# An antibody Fv against a thioredoxin family protein

The binder covers a helical face and two neighbouring loops of a thioredoxin family protein from Actinomycetota, a surface rich in arginine with an exposed tryptophan. Nothing here is measured in a lab: both the structures and the effects of mutations are computed.

Target sequence: MKAAQESVRAQVAKRSGKPALIFVGRKRSGPSRRMESLVAWVKVTQKKSLRVVDVDADTNPALVQKLGISMVPALVLVKNRRVLGRLEGRATGRQIDDLIRPHL

Starting Fv: VH: QVQLQQSGPELVKPGASVKISCKASGYRFIRYEINWVKQRPGQGLEWIGRILPFNGKTNYSEKFKGKATLTADKSSSTAYMHLSSLTSVDSAVYFCARGGDFYDNEDIFDYWGQGTSVTVSS VL: DILLTQSPAILSVSPGERVSLSCRASQSVDNYLHWYQQRTNGSPRPLIKYATQSMSGIPSRFSGSGSGTDFTLNINSVESEDIADYFCQQTYDEDVTFGAGTKLELK

Folding the sequences together gives this model.
């Protein structure tokens, strides 16, 4: 049996001892691109405590609907299939820190 | 004080390559993107691309893919742009510019180098 | 790419006059529109970020307005040191673009 590449949906649903920060963006969007850099920074600085999952809104519309996202870019914090919080629109590093710290 | 100090003028022949340096000081180098911008005499500004020094990620304008290569050296706080296969249309002043602090969600190019003149003599 | 059209290309004014420089985007850039000043043989200097927000240290005579596709840089009393080229820039798209500029000159 060939090993299959884990889907974005499976990554989001994965049970873990760490919360997952789900970043929903769109290609060729400046607002999403700037958030990519900030999320990459968060991923490196919180590697021991946080999973980061990247979701393309245009190729994953069903997942975006299930997460209840109304605008892109967006962040959704999830643990054990439960949403712990979200930020819709461009966010600052301070706003992301406020979202994630209570759950680390 | 934030400062971007670029390498000096280049006079080169067609077909040559050039590597322009941009040495940053006065801020946390890995925290900010470095953008590169071209300006021909009497012309507007053309964005070439950007690099994020903490992980080396780059983005290029389609027009400059294959022409420009961006790198950064974290240990010396220096960004570089390599321009290959130079022709007369590459004669210009080239600027490096710091993107705003991405932690504060800033996009403006807040500090600029002094510019590096590249002249391709035919 | 998002095209930024600046008008006029050249603006001749007397000291103390109020001037308005236009930047029009080919599609909405929300408020991701920034203004720069470039004096002869100088590097660009940021003036206004996000259409309306003045950069630190910029004289109060400079102000920006607009959103979406139509943007304006105002100088409410031109001084001799304001002689320069003025560029708008959009950062809405992944690929950054600049307008062609407005040259401000006295007389």
């Amino acid at each position: 049996m060939k090993a299959a590449q884990e889907s974005v949906r499976a990554q989001v649903a994965k049970r873990s001892g760490k919360p997952a920060l789900i970043f929903v963006g769109r290609k060729r969007s400046g607002p999403s691109r700037r958030m990519e850099s900030l999320v990459a920074w968060v991923k490196v600085t919180q590697k021991k405590s946080l999973r980061v999952v990247d979701v393309d809104a245009d190729t994953n519309p069903a997942l975006v609907q299930k997460l209840g996202i109304s605008m892109v870019p967006a962040l959704v914090l999830v643990k054990n299939r439960r949403v712990l919080g979200r930020l819709e629109g461009r966010a600052t590093g301070r706003q992301i820190d406020d979202l994630i710290r209570p759950h680390l | 004080q934030v400062q971007l100090q670029q390498s000096g003028p280049e006079l080169v022949k067609p077909g040559a390559s050039v590597k322009i340096s941009c040495k940053a000081s006065g801020y946390r180098f890995i925290r900010y993107e470095i953008n590169w911008v071209k300006q021909r005499p009497g012309q507007g500004l053309e964005w070439i691309g950007r690099i994020l020094p903490f992980n080396g990620k780059t983005n290029y304008s389609e027009k400059f893919k294959g022409k420009a290569t961006l790198t950064a050296d974290k240990s010396s706080s220096t960004a570089y742009m390599h321009l290959s296969s130079l022709t007369s249309v590459d004669s210009a002043v080239y600027f490096c510019a710091r993107g705003g602090d991405f932690y504060d969600n800033e996009d403006i190019f807040d500090y600029w180098g002094q510019g590096t003149s590249v002249t391709v003599s035919s | 790419d998002i095209l930024l059209t600046q008008s006029p290309a050249i603006l001749s004014v007397s000291p103390g006059e109020r001037v308005s420089l236009s930047c029009r985007a080919s599609q909405s850039v929300d408020n991701y529109l920034h203004w720069y000043q470039q004096r002869t043989n100088g590097s660009p200097r940021p003036l206004i970020k996000y259409a309306t927000q003045s950069m630190s240290g910029i004289p109060s005579r400079f102000s920006g307005s607009g959103s979406g596709t139509d943007f304006t840089l105002n100088i409410n009393s031109v001084e001799s040191e304001d002689i320069a080229d003025y560029f708008c820039q959009q950062t809405y798209d992944e690929d950054v673009t600049f307008g062609a500029g407005t040259k401000l000159e006295l007389k």

Numbering is sequential along each chain. Binder residues are marked VH or VL, and unmarked residues belong to the target. Each variant is built on, and compared with, the baseline, the best design so far.

## Charged and polar contacts

The first mutant is VH K57T/D107I; its predicted target binding is about preserved. VH 57 loses its salt bridge to target E36, and VH 107 trades a salt bridge to R90 for packing against R34. VL Y50 now packs on R90, so new contacts may offset the lost ones. The starting design remains the baseline.

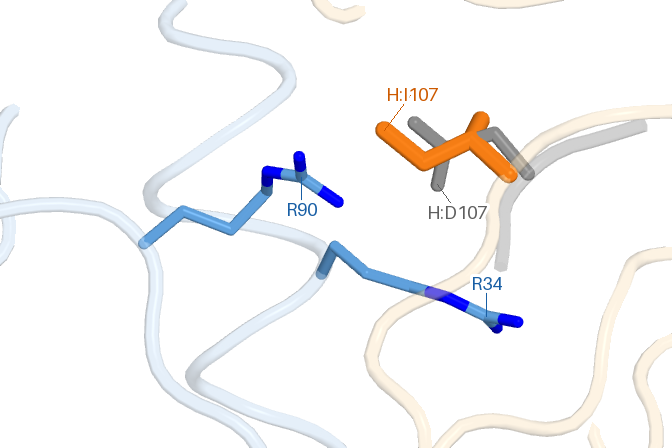
VH D107I near target R34 and R90, with the old side chain gray, the new one orange and target residues blue. Throughout, dashed lines are the polar contacts of just the one model drawn; a bond that most other predictions lack is treated as absent in the text.

With VH Y103L, the binder is predicted to hold the target less firmly. The tyrosine lies against target G93 and R94 and hydrogen-bonds to D97. Leucine keeps the backbone hydrogen bond to G93 but rests on W41 instead, probably lacking the reach and the hydroxyl to engage R94 and D97.

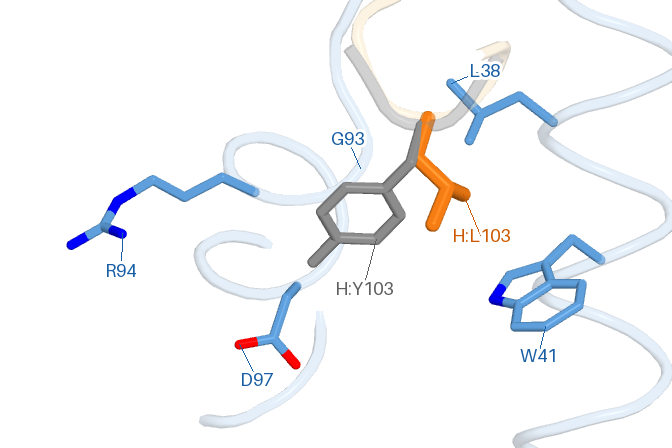
VH Y103L with target L38, W41, G93, R94 and D97.

Introducing VH E33L lowers the predicted affinity. The glutamate forms salt bridges with both target R33 and R34, whereas leucine finds no lasting partner and the binder shifts position. This pair of arginines appears to need a countercharge.

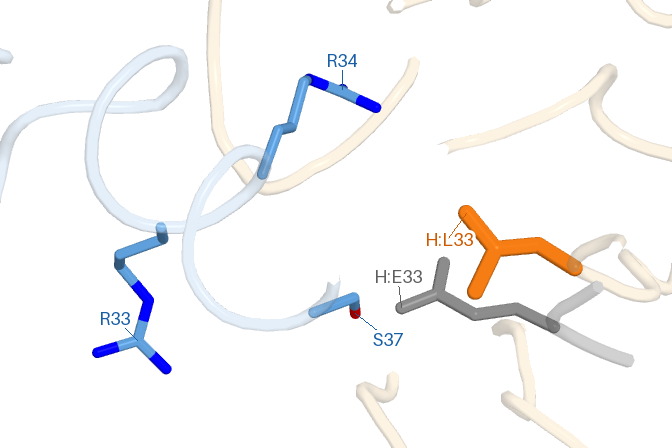
VH E33L with target R33, R34 and S37.

With VH E33Y/VL Y92F, the binder is expected to bind less avidly. VH Y33 hydrogen-bonds to target S37 but gives up both salt bridges. VL F92 still touches P31, though its backbone hydrogen bond to G30 disappears. The missing acid would fit the previous result, but this variant cannot separate the two mutations.

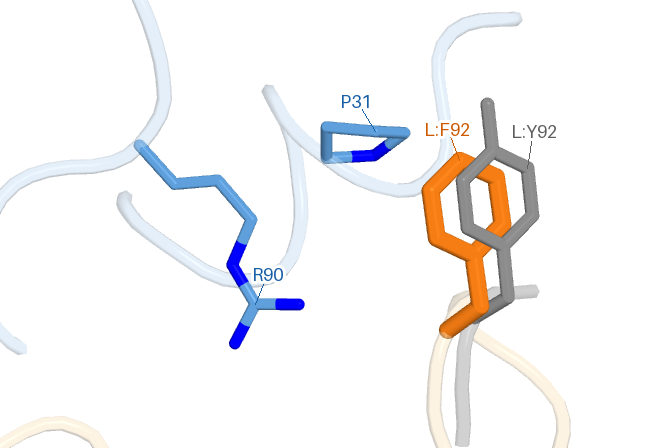
VL Y92F near target P31 and R90, with the old binder laid onto the new pose.

## The CDR-H3 loop

Versus the baseline, VH F102I is predicted to bind far better. Phenylalanine contacts target L38 and W41, while isoleucine keeps only W41. Around it, VH N105 gains L38, VH Y103 hydrogen-bonds to the R94 backbone and VL Y50 meets R90, although the VH D107 salt bridge to R90 goes. The smaller, branched side chain may let the loop settle more comfortably. This variant becomes the baseline.

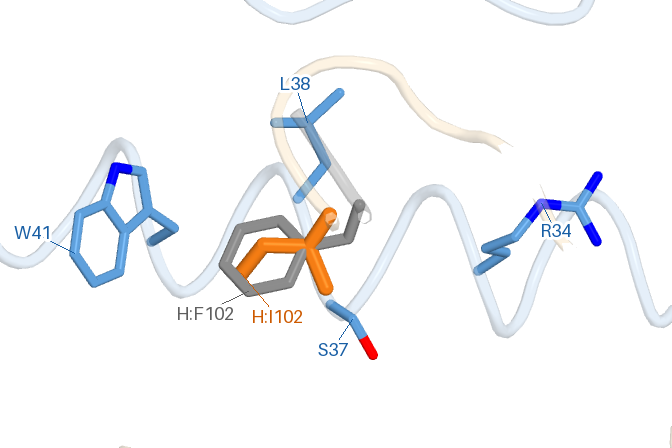
VH F102I with target R34, S37, L38 and W41.

The next mutant is VH N105H; modelled binding is greatly diminished. Histidine keeps asparagine's hydrogen bonds involving the backbone at target R90 and A91, but packs against R34 and M35 in place of L38 and A91. VH Y103 loses its hold on R94, and VL Y50 leaves R90. The bulkier ring seems to unsettle its neighbours.

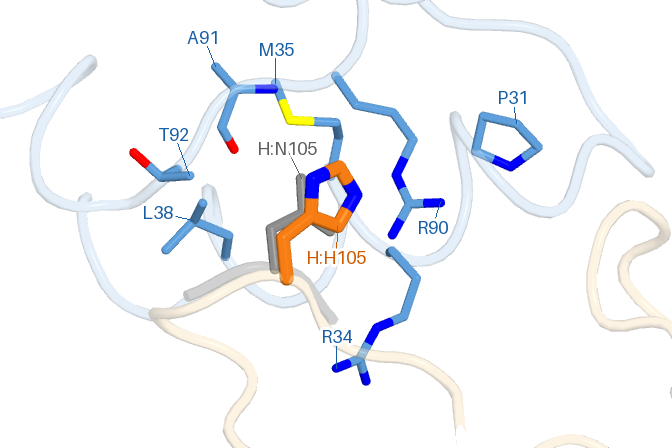
VH N105H with target P31, R34, M35, L38, R90, A91 and T92.

## CDR-L3 and the target's first loop

With VL Y92F alone, the binder is predicted to hold the target about as firmly. Both residues make the same backbone hydrogen bond to target G30, so the hydroxyl looks dispensable. That points to VH E33Y as the trouble in the earlier pair, although the baseline has since changed.

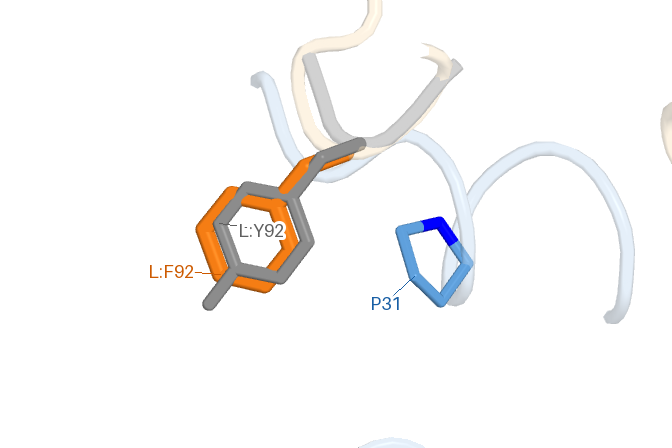
VL Y92F beside target P31.

Introducing VL D93W leaves the computed affinity about level. The aspartate's salt bridge to target R28 gives way to glancing contact with R28 and G30. VL D95 also loses its bridge to R28, while VL Y92 gains packing on P31. These charge pairs seem replaceable.

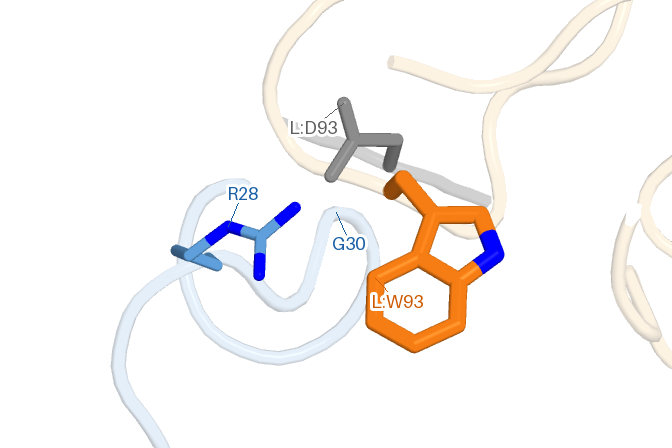
VL D93W with target R28 and G30.

## Along the helix bearing W41

With VH I102P/VL Y50N, the binder is expected to bind far less avidly. Proline gives up target W41 and only grazes L38 and G93, while VL N50 loses the tyrosine's contact with R90. Proline may also constrain the loop's backbone. Either mutation, or both, could be responsible.

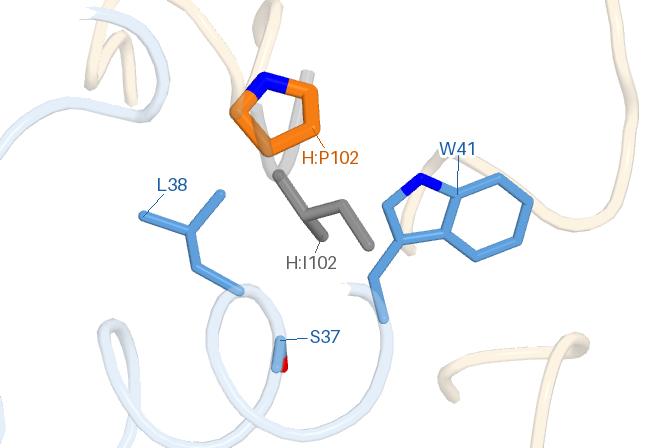
VH I102P with target S37, L38 and W41.

Versus the baseline, VH K57V is predicted to bind about equally well. The salt bridge to target E36 disappears and nothing replaces it. As the threonine variant also suggests, this bridge adds little, perhaps because water competes for the charges.

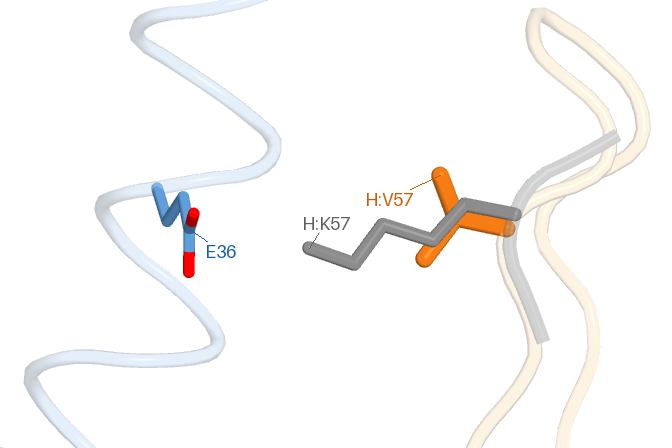
VH K57V beside target E36.

The mutant VH F54Y follows; predicted binding is greatly diminished. Phenylalanine sits on a nonpolar patch of target A40, W41 and V44. Tyrosine loses A40, and VH I102 moves from W41 to L38. The patch may have no room for an added hydroxyl, though these modest shifts do not fully explain so large a drop.

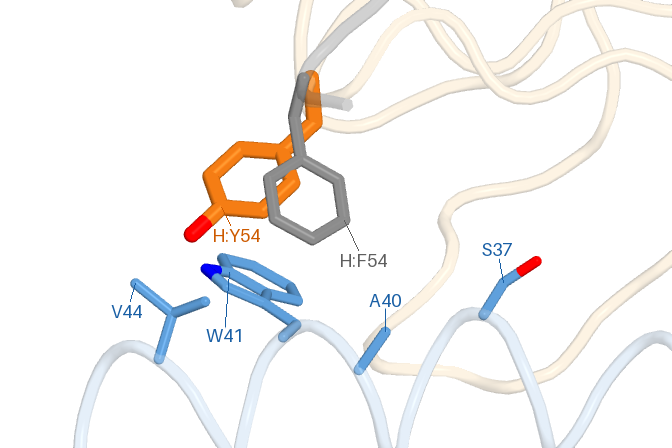
VH F54Y with target S37, A40, W41 and V44.

## The arginines and their surroundings

With VH R50K/VL T91V, the modelled binder holds the target less firmly. VH R50 packs against target R33 despite their like charges; lysine loses that packing and sits near the equally positive R34. VL 91, which only brushed G30 and P31, now packs on R34 and hydrogen-bonds to R90 through its backbone. Elsewhere, VH E33 loses its bridge to R33, and VH R28 and VH I30 leave W41. These losses may outweigh the gains, but neither mutation is isolated.

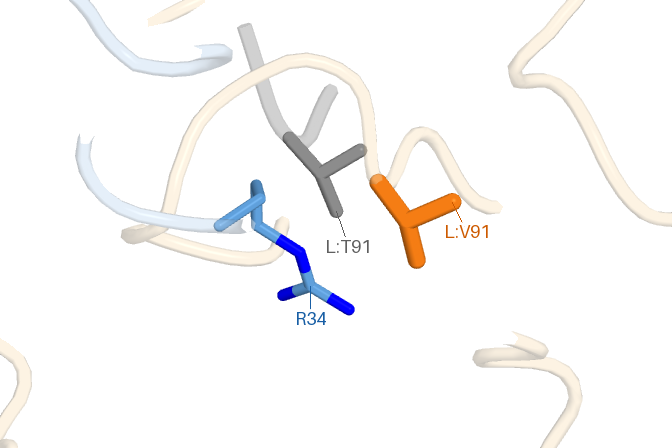
VL T91V beside target R34.

Introducing VH F54W/VL E94D lowers the predicted affinity. Tryptophan retains target A40, W41 and V44, and aspartate keeps its contacts with target R28 while adding R33. However, VH R28, VH I30 and VH R31 all lose W41. Crowding by the larger ring would fit the VH F54Y result, though the shorter acid may contribute.

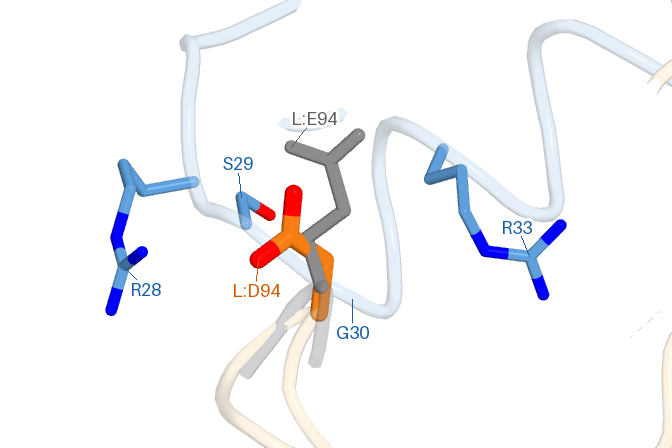
VL E94D with target R28, S29, G30 and R33.

With VL Y32Q, the binder is expected to bind less avidly. The tyrosine packs against target P31 and R90, whereas glutamine only hydrogen-bonds to R90. VL E94 also loses its backbone bond to target R28. A flat ring probably suits proline and arginine better than a flexible amide does.

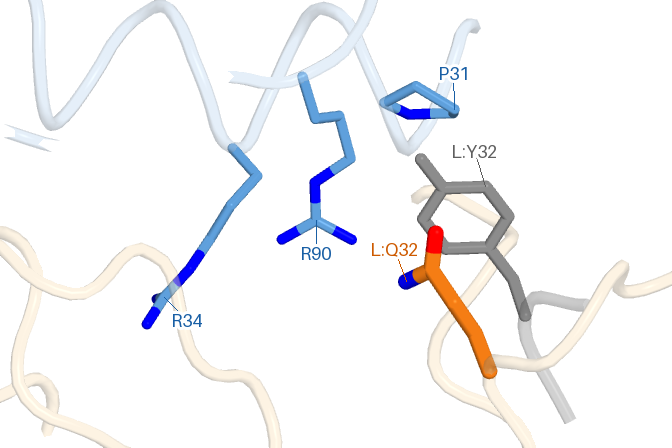
VL Y32Q with target P31, R34 and R90.

Versus the baseline, VH G99L/VL D93Y is predicted to bind better. Glycine has no steady contact, but leucine packs against target R34, whose long side chain offers nonpolar surface. VL Y93 gives up the salt bridge to target R28 and only skims R28, S29 and G30. VH E33 and VH I102 both gain S37. Since VL D93W changes little, the leucine is the likelier contributor, but it is not tested alone. Both mutations enter the baseline.

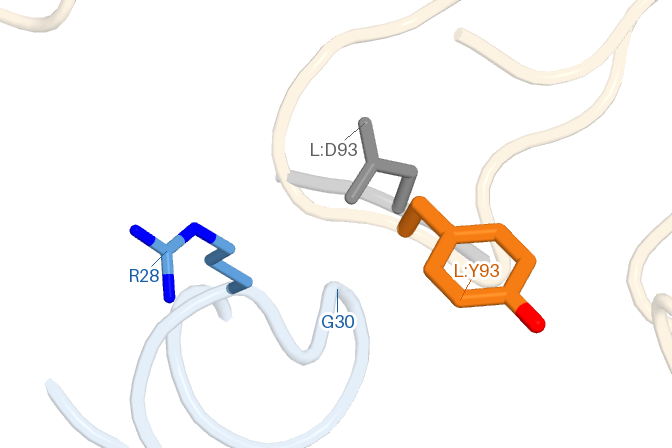
VL D93Y with target R28 and G30.

## The rim of the interface

The next mutant is VH I30L; computed binding is roughly preserved. Leucine loses the isoleucine's contact with target W41, and VH R28 lets go of it too. These two contacts appear secondary, perhaps because other residues still cover the tryptophan.

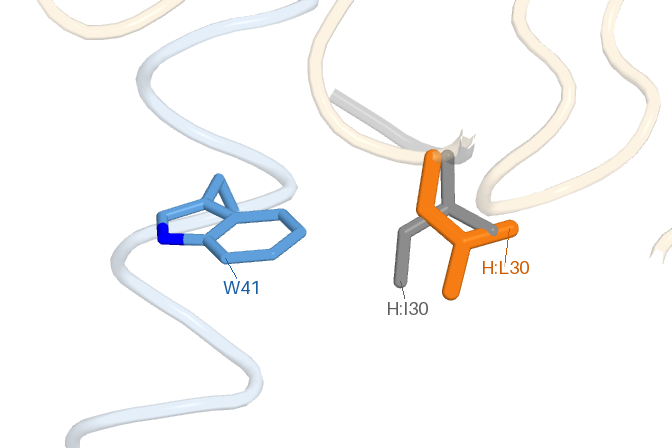
VH I30L beside target W41.

With VL Y93H, the binder is predicted to hold the target about as firmly. Histidine packs on target R28 where tyrosine only skims the loop, yet the closer contact brings no clear benefit. The baseline stands.

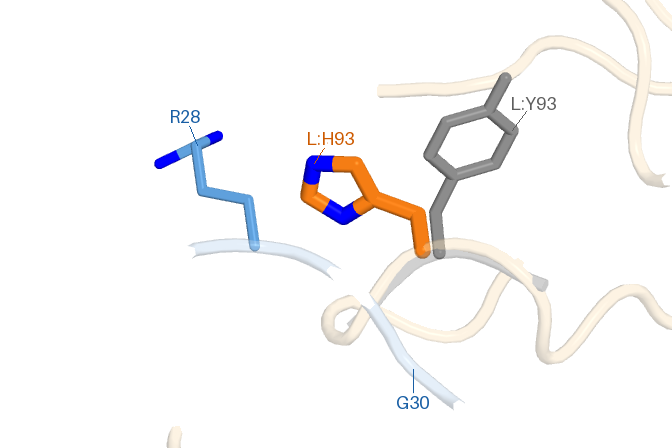
VL Y93H with target R28 and G30.

## What this target wants

The best design carries VH G99L/F102I and VL D93Y, and is predicted to bind far better than the start, with a confidently modelled interface.

Final Fv: VH: QVQLQQSGPELVKPGASVKISCKASGYRFIRYEINWVKQRPGQGLEWIGRILPFNGKTNYSEKFKGKATLTADKSSSTAYMHLSSLTSVDSAVYFCARLGDIYDNEDIFDYWGQGTSVTVSS VL: DILLTQSPAILSVSPGERVSLSCRASQSVDNYLHWYQQRTNGSPRPLIKYATQSMSGIPSRFSGSGSGTDFTLNINSVESEDIADYFCQQTYYEDVTFGAGTKLELK

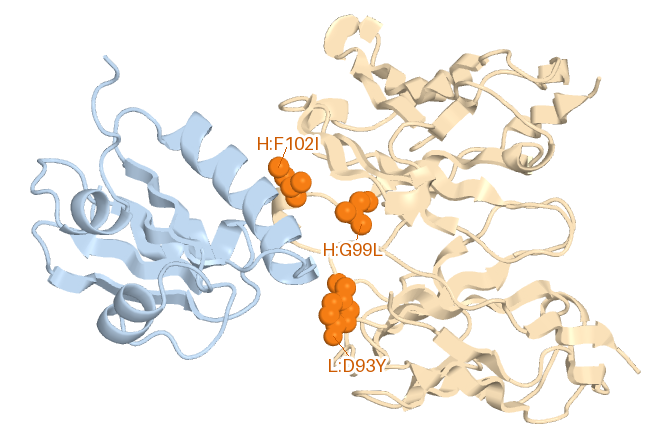
The final complex, with the target pale blue, the binder pale orange and side chains that differ from the start as orange spheres.

The predictions favor closely fitted nonpolar side chains around target W41: phenylalanine at VH 54 and isoleucine at VH 102. At target R33 and R34 they favor an acid at VH 33, probably helped by leucine at VH 99. Along target R90 to D97, they favor a compact asparagine at VH 105 and a tyrosine at VH 103 that reaches D97. Tyrosine at VL 32 covers P31 and R90, while either tyrosine or phenylalanine serves at VL 92.

VH 30, VH 57 and VL 93 tolerate the substitutions tried, and the salt bridges to target E36 and R28 look optional. The predictions argue against removing the VH 33 charge, enlarging VH 54 or VH 105, or replacing the ring at VH 103 or VL 32. They also disfavor VH I102P/VL Y50N and VH R50K/VL T91V, though only as pairs.